Designing a minibinder against a bacterial UPF0033 domain-containing protein

Target sequence: MKADKTLDIKGQVCPYTFVRSKLAIEKMSLGEVLEIITDHRPASENVPKSMENEGQKVLKIEQTAEKEWRILVRKDREKKK

Starting binder, 72 residues: SSLLEELVEMVKNLPDEDIEKVMDRMSDSDNIKMVFKEFVTEVRSGEPPPSKLSEDIIEYFLEKVEDFIEEQ

Computed backbone of the complex, before any changes:
């Protein structure tokens, strides 16, 4: 599955994992897929949950190495305060 | 970075009321607003700008501050 944009947040921890992911997907168009690469295990669980809570669609969560995860999120909602 | 220096210069002279207005223009995210508020506190205390902010966050904050200033 191909992504339209890749966000590499290796080395980042909470709350920067959330902030960077949200900023990235906000700039994207509906239907586009964001790939997020993290080496922070809590982010591999919590970033997908945050995306689903905001109405985006988590397509895949994949562990790609011992301390590396790949998250694919499709932008399904234009919501902005 | 030069973007960080620009952001620091713009923020250090904004009063609290204007800081709140800038935050109101930001994404509906308590995390984003918290990170911005911490940055403002560090700038006002005279500490070196935090080098840990990624360029995408710096660009976002600069955009929001510039938009606010231009609308005044």
């Amino acid at each position: 599955m191909k992504a339209d944009k890749t966000l590499d947040i290796k080395g980042q921890v909470c709350p920067y994992t959330f902030v960077r992911s949200k900023l990235a997907i906000e700039k994207m168009s509906l239907g586009e897929v964001l790939e997020i690469i993290t080496d922070h295990r809590p982010a591999s669980e919590n970033v997908p949950k945050s995306m689903e809570n905001e109405g985006q669609k988590v397509l895949k969560i994949e562990q790609t190495a011992e301390k590396e995860w790949r998250i694919l999120v499709r932008k399904d909602r234009e919501k902005k305060k | 970075s030069s973007l960080l220096e620009e952001l620091v210069e713009m923020v250090k002279n904004l009063p609290d009321e204007d800081i709140e207005k800038v935050m109101d223009r930001m994404s509906d995210s308590d995390n984003i607003k918290m990170v911005f508020k911490e940055f403002v506190t560090e700038v006002r205390s005279g500490e070196p700008p935090p080098s840990k902010l990624s360029e995408d966050i710096i660009e976002y904050f600069l955009e929001k501050v510039e938009d606010f200033i231009e609308e005044q």

The site on this UPF0033 protein is mostly helical. The binder's third and fourth helices and nearby loops cover a largely nonpolar patch formed by target Pro15, Tyr16, Phe18, Val19 and Leu23, and also meet the target's charged Arg20, Lys22 and Glu26. All structures and outcomes here come from computation, with no affinity measured. Each step makes one or more swaps in the incumbent, the best binder so far, and these carry forward only if the variant replaces it.

1. What happens on swapping lysine 52 to glutamine? Result: The variant outperforms the start in silico and becomes the incumbent. From its binder loop, Lys52 only rests against target Tyr16. Gln52 keeps that contact, hydrogen-bonds to the backbone of target Gly11 and Val13, and engages target Gln12 through packing and its own backbone. An amide both donates and accepts hydrogen bonds, which probably suits this target loop.

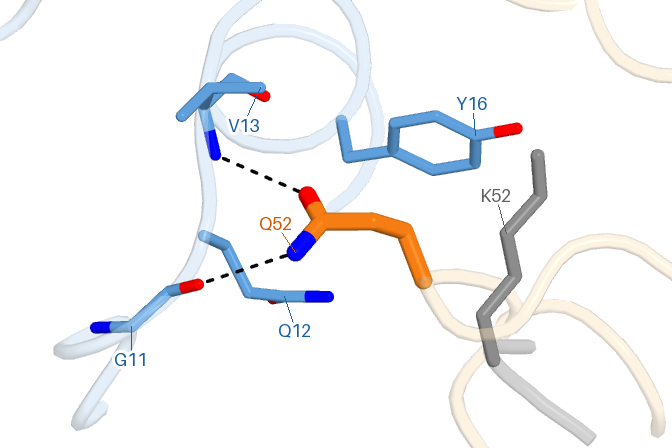
Lysine 52 to glutamine, with the old side chain gray, the new one orange, and target Gly11, Gln12, Val13 and Tyr16 blue. Here and below, any dashes link polar atoms that lie close in one sampled model; the discussion ignores those that don't recur across predictions.

2. How does isoleucine 32 to valine, in the third helix, fare? Result: The swap is predicted to be neutral and is not kept. The shorter side chain loses target Lys22 but still covers Val19 and Leu23, which may be enough. Elsewhere, binder Asp28 gains a hydrogen bond to the backbone of target Lys80 but approaches the like charge of target Glu54.

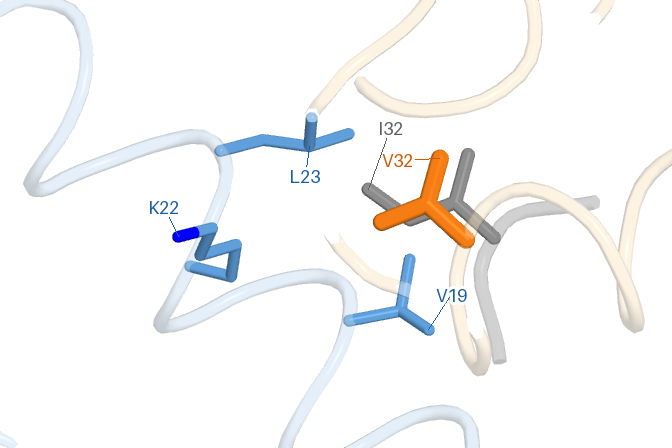
Isoleucine 32 to valine, beside target Val19, Lys22 and Leu23.

3. What about isoleucine 19 to valine, in the second helix? Result: Predicted binding is essentially unchanged, so the incumbent stays. Neither side chain makes lasting contact with the target.

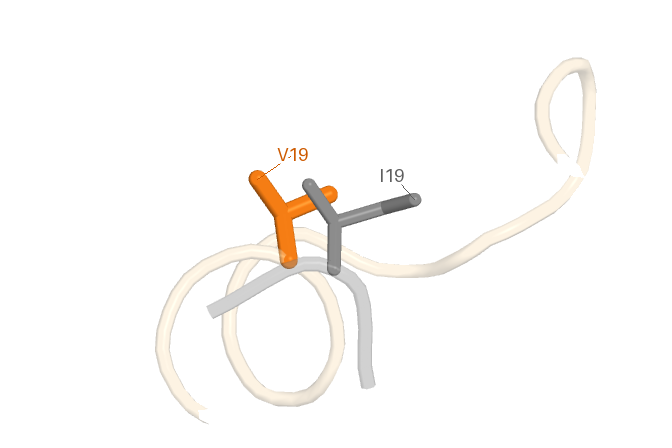
Isoleucine 19 to valine, with no target residue near enough to draw.

4. What follows from glutamine 52 to threonine? Result: This variant is predicted to bind far more weakly. The hydrogen bonds to target Gly11, Gln12 and Val13 disappear, as does the packing against Tyr16. Threonine is polar too, but is probably too short to span the gap.

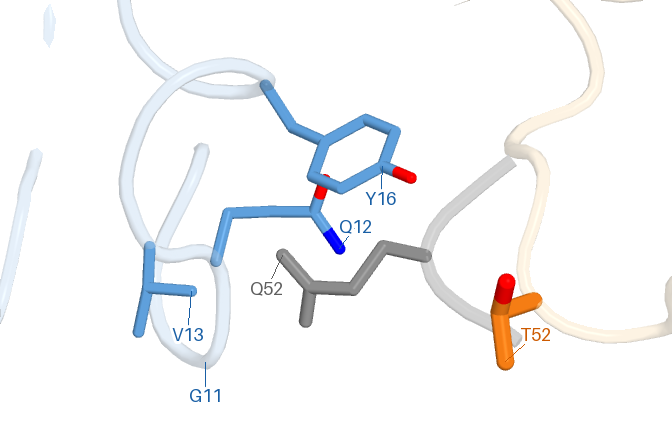
Glutamine 52 to threonine, with target Gly11, Gln12, Val13 and Tyr16.

5. How do serine 29 to tryptophan, serine 54 to aspartate and isoleucine 57 to alanine combine? Result: They underperform by a wide margin in silico. Trp29 extends from target Lys22 onto Val19 and Leu23, and Asp54 exchanges a hydrogen bond to target Arg20 for a salt bridge. However, Ala57 gives up isoleucine's packing against target Tyr16, Val19 and Arg20, and binder Ser27 and Asp28 lose their polar links. Hollowing out the interface may outweigh the gains, though no swap is isolated.

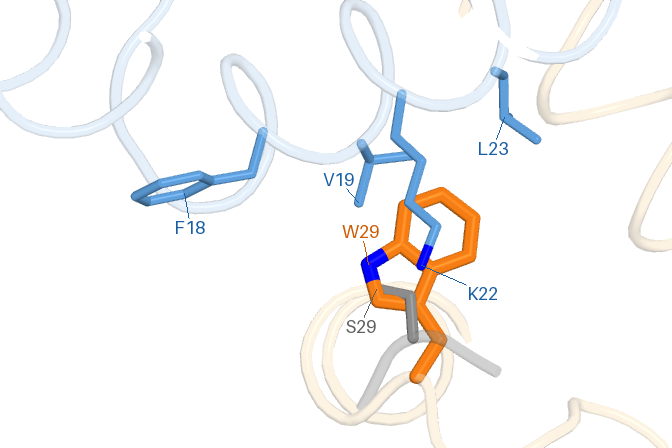
Serine 29 to tryptophan, with target Phe18, Val19, Lys22 and Leu23.

6. What comes of isoleucine 32 to phenylalanine, methionine 34 to tryptophan and aspartate 56 to tyrosine? Result: The set is predicted to be strongly deleterious. Phe32 and Trp34 add bulk without finding new partners, while Tyr56 touches target Arg20 but forfeits the salt bridge. The binder loop at positions 27 to 29 also lets go of target Lys22 and Glu26, perhaps through crowding.

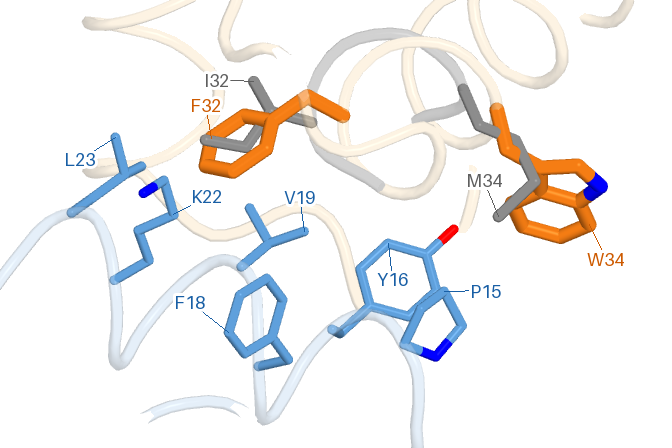
Isoleucine 32 to phenylalanine and methionine 34 to tryptophan, near target Pro15, Val19, Lys22 and Leu23.

7. What about glutamate 38 to leucine, isoleucine 57 to methionine and tyrosine 60 to phenylalanine? Result: Much weaker binding is predicted. In the incumbent, Glu38 grazes target Tyr16, Ile57 covers target Tyr16, Val19 and Arg20, and Tyr60 meets target Leu23. The variant cannot be placed reliably, so its contacts offer no explanation.

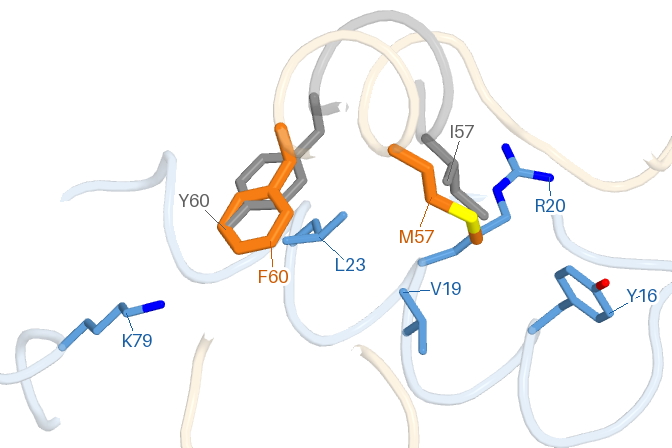
Isoleucine 57 to methionine and tyrosine 60 to phenylalanine, near target Tyr16, Val19, Arg20 and Leu23.

8. Where do glutamate 38 to leucine, glutamine 52 to tyrosine and leucine 53 to methionine lead? Result: The variant greatly underperforms the incumbent in silico. Tyr52 retains the backbone bond to target Gln12 and packing on Tyr16, but loses the bonds to target Gly11 and Val13, a plausible cost. Binder positions 38 and 53 also lose their faint contact with target Tyr16.

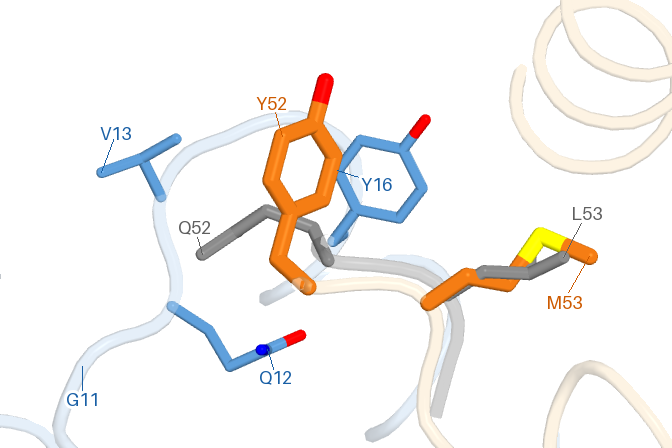
Glutamine 52 to tyrosine and leucine 53 to methionine, with target Gly11, Gln12, Val13 and Tyr16.

9. How do glutamine 52 to glutamate, serine 54 to threonine and lysine 64 to glutamate fare? Result: Together they are predicted to be deleterious. Thr54 preserves the hydrogen bond to target Arg20, and Glu64 replaces a like-charge approach to target Lys79 with a salt bridge to Lys81. Yet Glu52 loses target Gly11 and Val13, possibly because it has glutamine's shape without its side-chain hydrogen-bond donor.

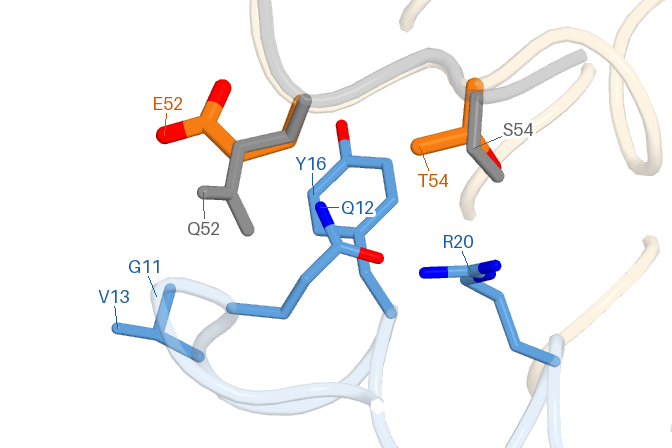
Glutamine 52 to glutamate and serine 54 to threonine, near target Gly11, Val13, Tyr16 and Arg20.

10. What follows from glutamate 38 to phenylalanine, glutamine 52 to isoleucine and aspartate 56 to asparagine? Result: The design is predicted to bind far more weakly. No dependable binding arrangement emerges, so the cause is uncertain. The swaps do remove both the amide that holds the target loop and the charge that pairs with target Arg20.

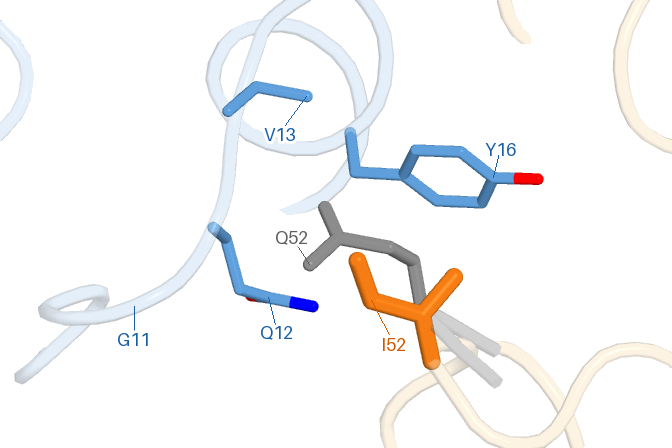
Glutamine 52 to isoleucine, overlaid on the earlier pose, with target Gly11, Gln12, Val13 and Tyr16.

11. What happens with serine 27 to threonine, aspartate 28 to leucine and glutamine 52 to arginine? Result: In silico, this step underperforms heavily. Thr27 drops the hydrogen bond to target Glu26. Leu28 trades a salt bridge with target Lys22 for packing on Lys22 and Leu23 and a backbone bond to Lys79. Arg52 bonds to target Tyr16 instead of the target loop, so the new contacts seem poor substitutes.

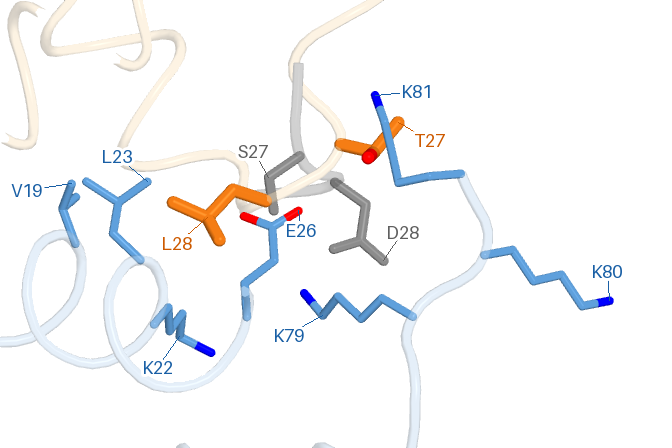
Serine 27 to threonine and aspartate 28 to leucine, with the old binder overlaid on the new pose, near target Lys22, Leu23, Glu26 and Lys79.

12. What comes of asparagine 31 to glutamate, isoleucine 32 to valine and serine 45 to alanine? Result: This variant is predicted to bind more tightly, and all three swaps enter the incumbent. Binder position 31 shifts from target Pro15 to Phe18, Val32 keeps target Val19 and Leu23, and position 45 has no steady partner. Val32 alone is neutral in step 2, suggesting that the other swaps or the combination matter, but the contacts do not show how.

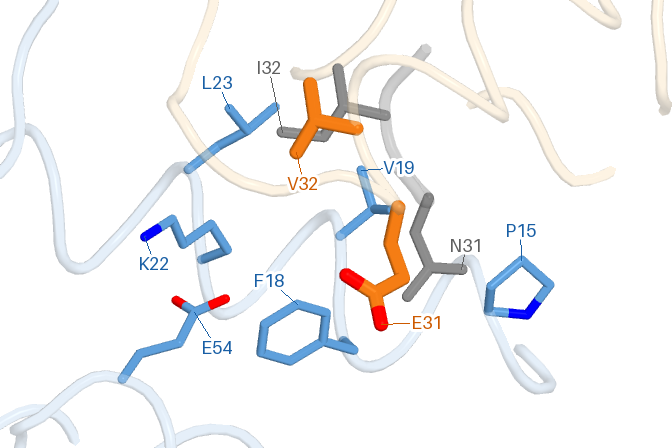
Asparagine 31 to glutamate and isoleucine 32 to valine, near target Pro15, Phe18, Val19 and Leu23.

13. How do methionine 26 to glutamine, serine 27 to asparagine and aspartate 28 to glutamate combine? Result: The prediction is neutral, and the incumbent stands. Gln26 only brushes the target, Asn27 loses the bond to target Glu26, and Glu28 moves its salt bridge from target Lys22 to Lys79. Gains elsewhere, including a hydrogen bond from binder Tyr60 to target Lys79, may balance the loss.

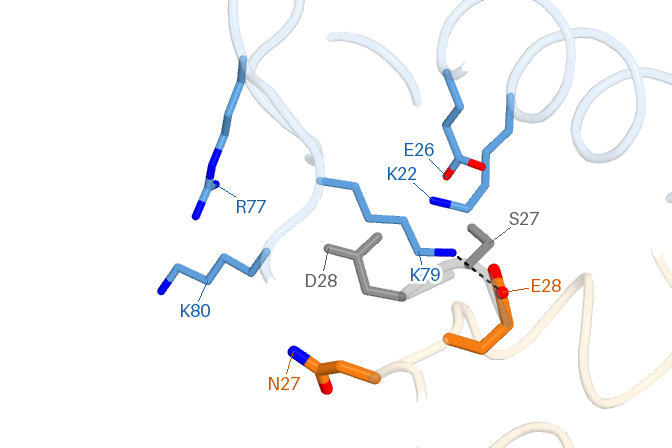
Serine 27 to asparagine and aspartate 28 to glutamate, near target Lys22, Glu26 and Lys79.

14. What about aspartate 28 to threonine, serine 29 to threonine and glutamine 52 to glycine? Result: A strongly deleterious effect is predicted. Thr28 loses the salt bridge to target Lys22, while Thr29 adds contact with target Glu54. Lacking a side chain, Gly52 keeps only its backbone bond to target Gln12, which probably accounts for much of the decline.

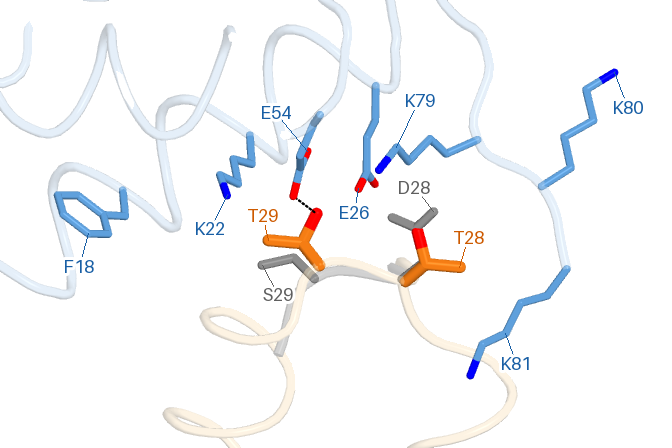
Aspartate 28 to threonine and serine 29 to threonine, near target Lys22, Glu54 and Lys79.

15. Where do arginine 25 to leucine, glutamate 31 to glycine and glutamine 52 to valine lead? Result: The variant underperforms severely in silico. Its position on the target is too uncertain to read contacts from. Valine cannot make glutamine's side-chain hydrogen bonds, and glycine removes the side chain touching target Phe18 and may loosen the binder's third helix.

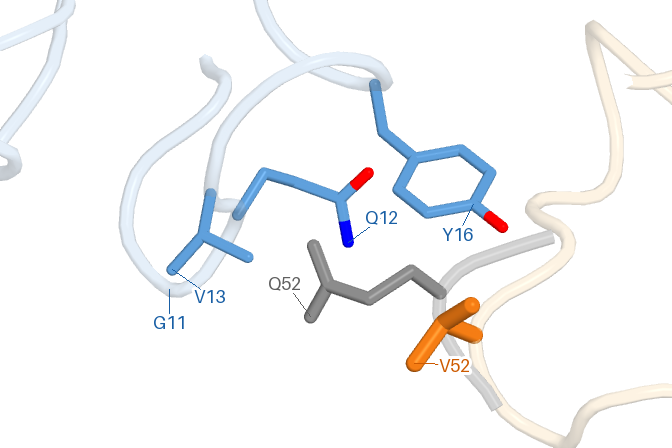
Glutamine 52 to valine, with target Gly11, Gln12, Val13 and Tyr16.

16. What happens with arginine 25 to leucine, methionine 26 to phenylalanine and aspartate 28 to asparagine? Result: The design is predicted to bind more weakly. Binder positions 25 and 26 have no stable target partner before or after. Asn28 loses the salt bridge to target Lys22 but also escapes the like charges of target Glu26 and Glu54, so the contacts leave the cause unclear.

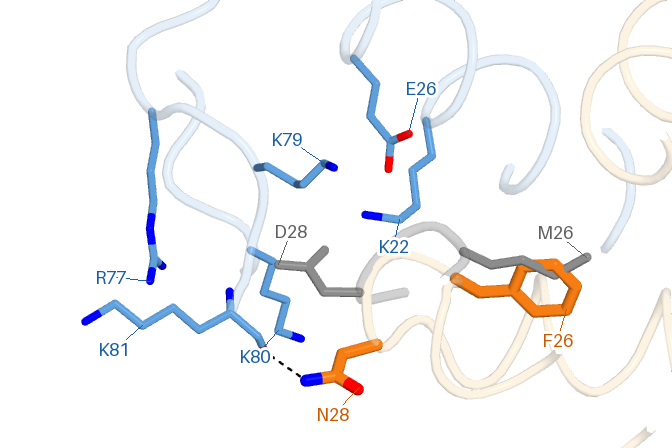
Methionine 26 to phenylalanine and aspartate 28 to asparagine, near target Lys22, Glu26 and Lys79.

17. How do leucine 3 to proline, serine 54 to threonine and tyrosine 60 to tryptophan fare? Result: The trio is predicted to be beneficial and gives a new incumbent. Pro3 makes no lasting contact, and Thr54 holds target Arg20 as serine does. Trp60 keeps target Leu23 and adds a hydrogen bond to target Glu26, while binder Ser27 and Asp28 release target Glu26 and Lys22. The indole, with its broad face and NH donor, is a plausible contributor but is not tested alone.

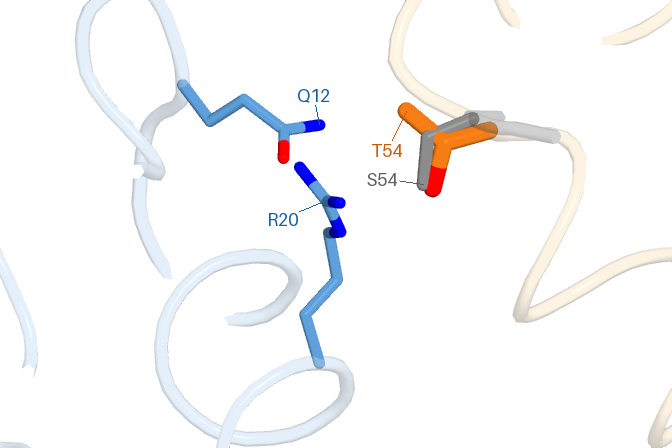
Serine 54 to threonine, with target Gln12 and Arg20.

18. What follows from serine 2 to methionine? Result: The swap is predicted to be neutral and is left behind. Neither residue engages the target from this spot near the binder's amino terminus.

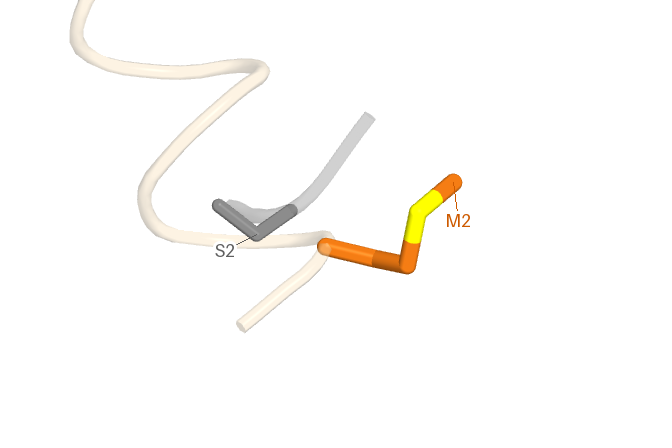
Serine 2 to methionine, with no target residue near enough to draw.

19. What comes of aspartate 24 to asparagine, aspartate 28 to glutamate and isoleucine 57 to lysine? Result: Predicted binding is far weaker, and the incumbent stays. The variant yields no trustworthy model of the complex. Both aspartates originally lie by target Lys81, while Ile57 sits against target Val19 and Arg20. Lysine there would put positive charge beside a nonpolar residue and an arginine, a likely but unproven penalty.

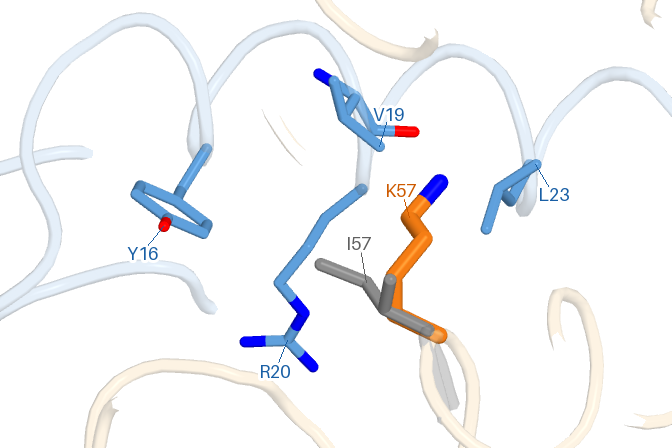
Isoleucine 57 to lysine, overlaid on the earlier pose, with target Tyr16, Val19, Arg20 and Leu23.

The best design overall comes from step 17 and far outperforms the start in silico. It carries Gln52 from step 1, Glu31, Val32 and Ala45 from step 12, and Pro3, Thr54 and Trp60 from step 17.

Final sequence: SSPLEELVEMVKNLPDEDIEKVMDRMSDSDEVKMVFKEFVTEVRAGEPPPSQLTEDIIEWFLEKVEDFIEEQ

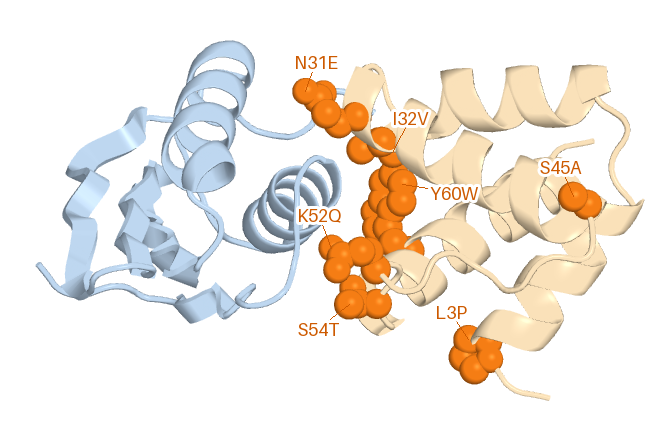
The final complex, with the target pale blue, the binder pale orange, and side chains that differ from the start as orange spheres.

What, then, does this target want? The predictions most clearly favor glutamine at binder position 52, where its amide reaches the backbone of target Gly11 and Val13. Lysine and threonine each do worse in direct comparisons, and every combination that replaces the glutamine also underperforms.

The remaining preferences rest largely on grouped swaps and are less certain. The favored design covers target Val19 with aliphatic side chains, Ile57 and Val32, although isoleucine serves about equally at 32. Binder Glu31, Met34 and Val35 cover target Pro15, Tyr16 and Phe18, and binder Glu38 hydrogen-bonds to that tyrosine. Target Arg20 is met by a small hydroxyl side chain at 54 and aspartate at 56, while tryptophan at 60 serves both target Leu23 and Glu26.

The predictions disfavor combinations that shrink or charge position 57, remove the negative charge at 56, make 38 hydrophobic, or put large aromatics at 32 and 34. Lone swaps away from the interface change little, and added peripheral contacts do not appear to repay the loss of central ones.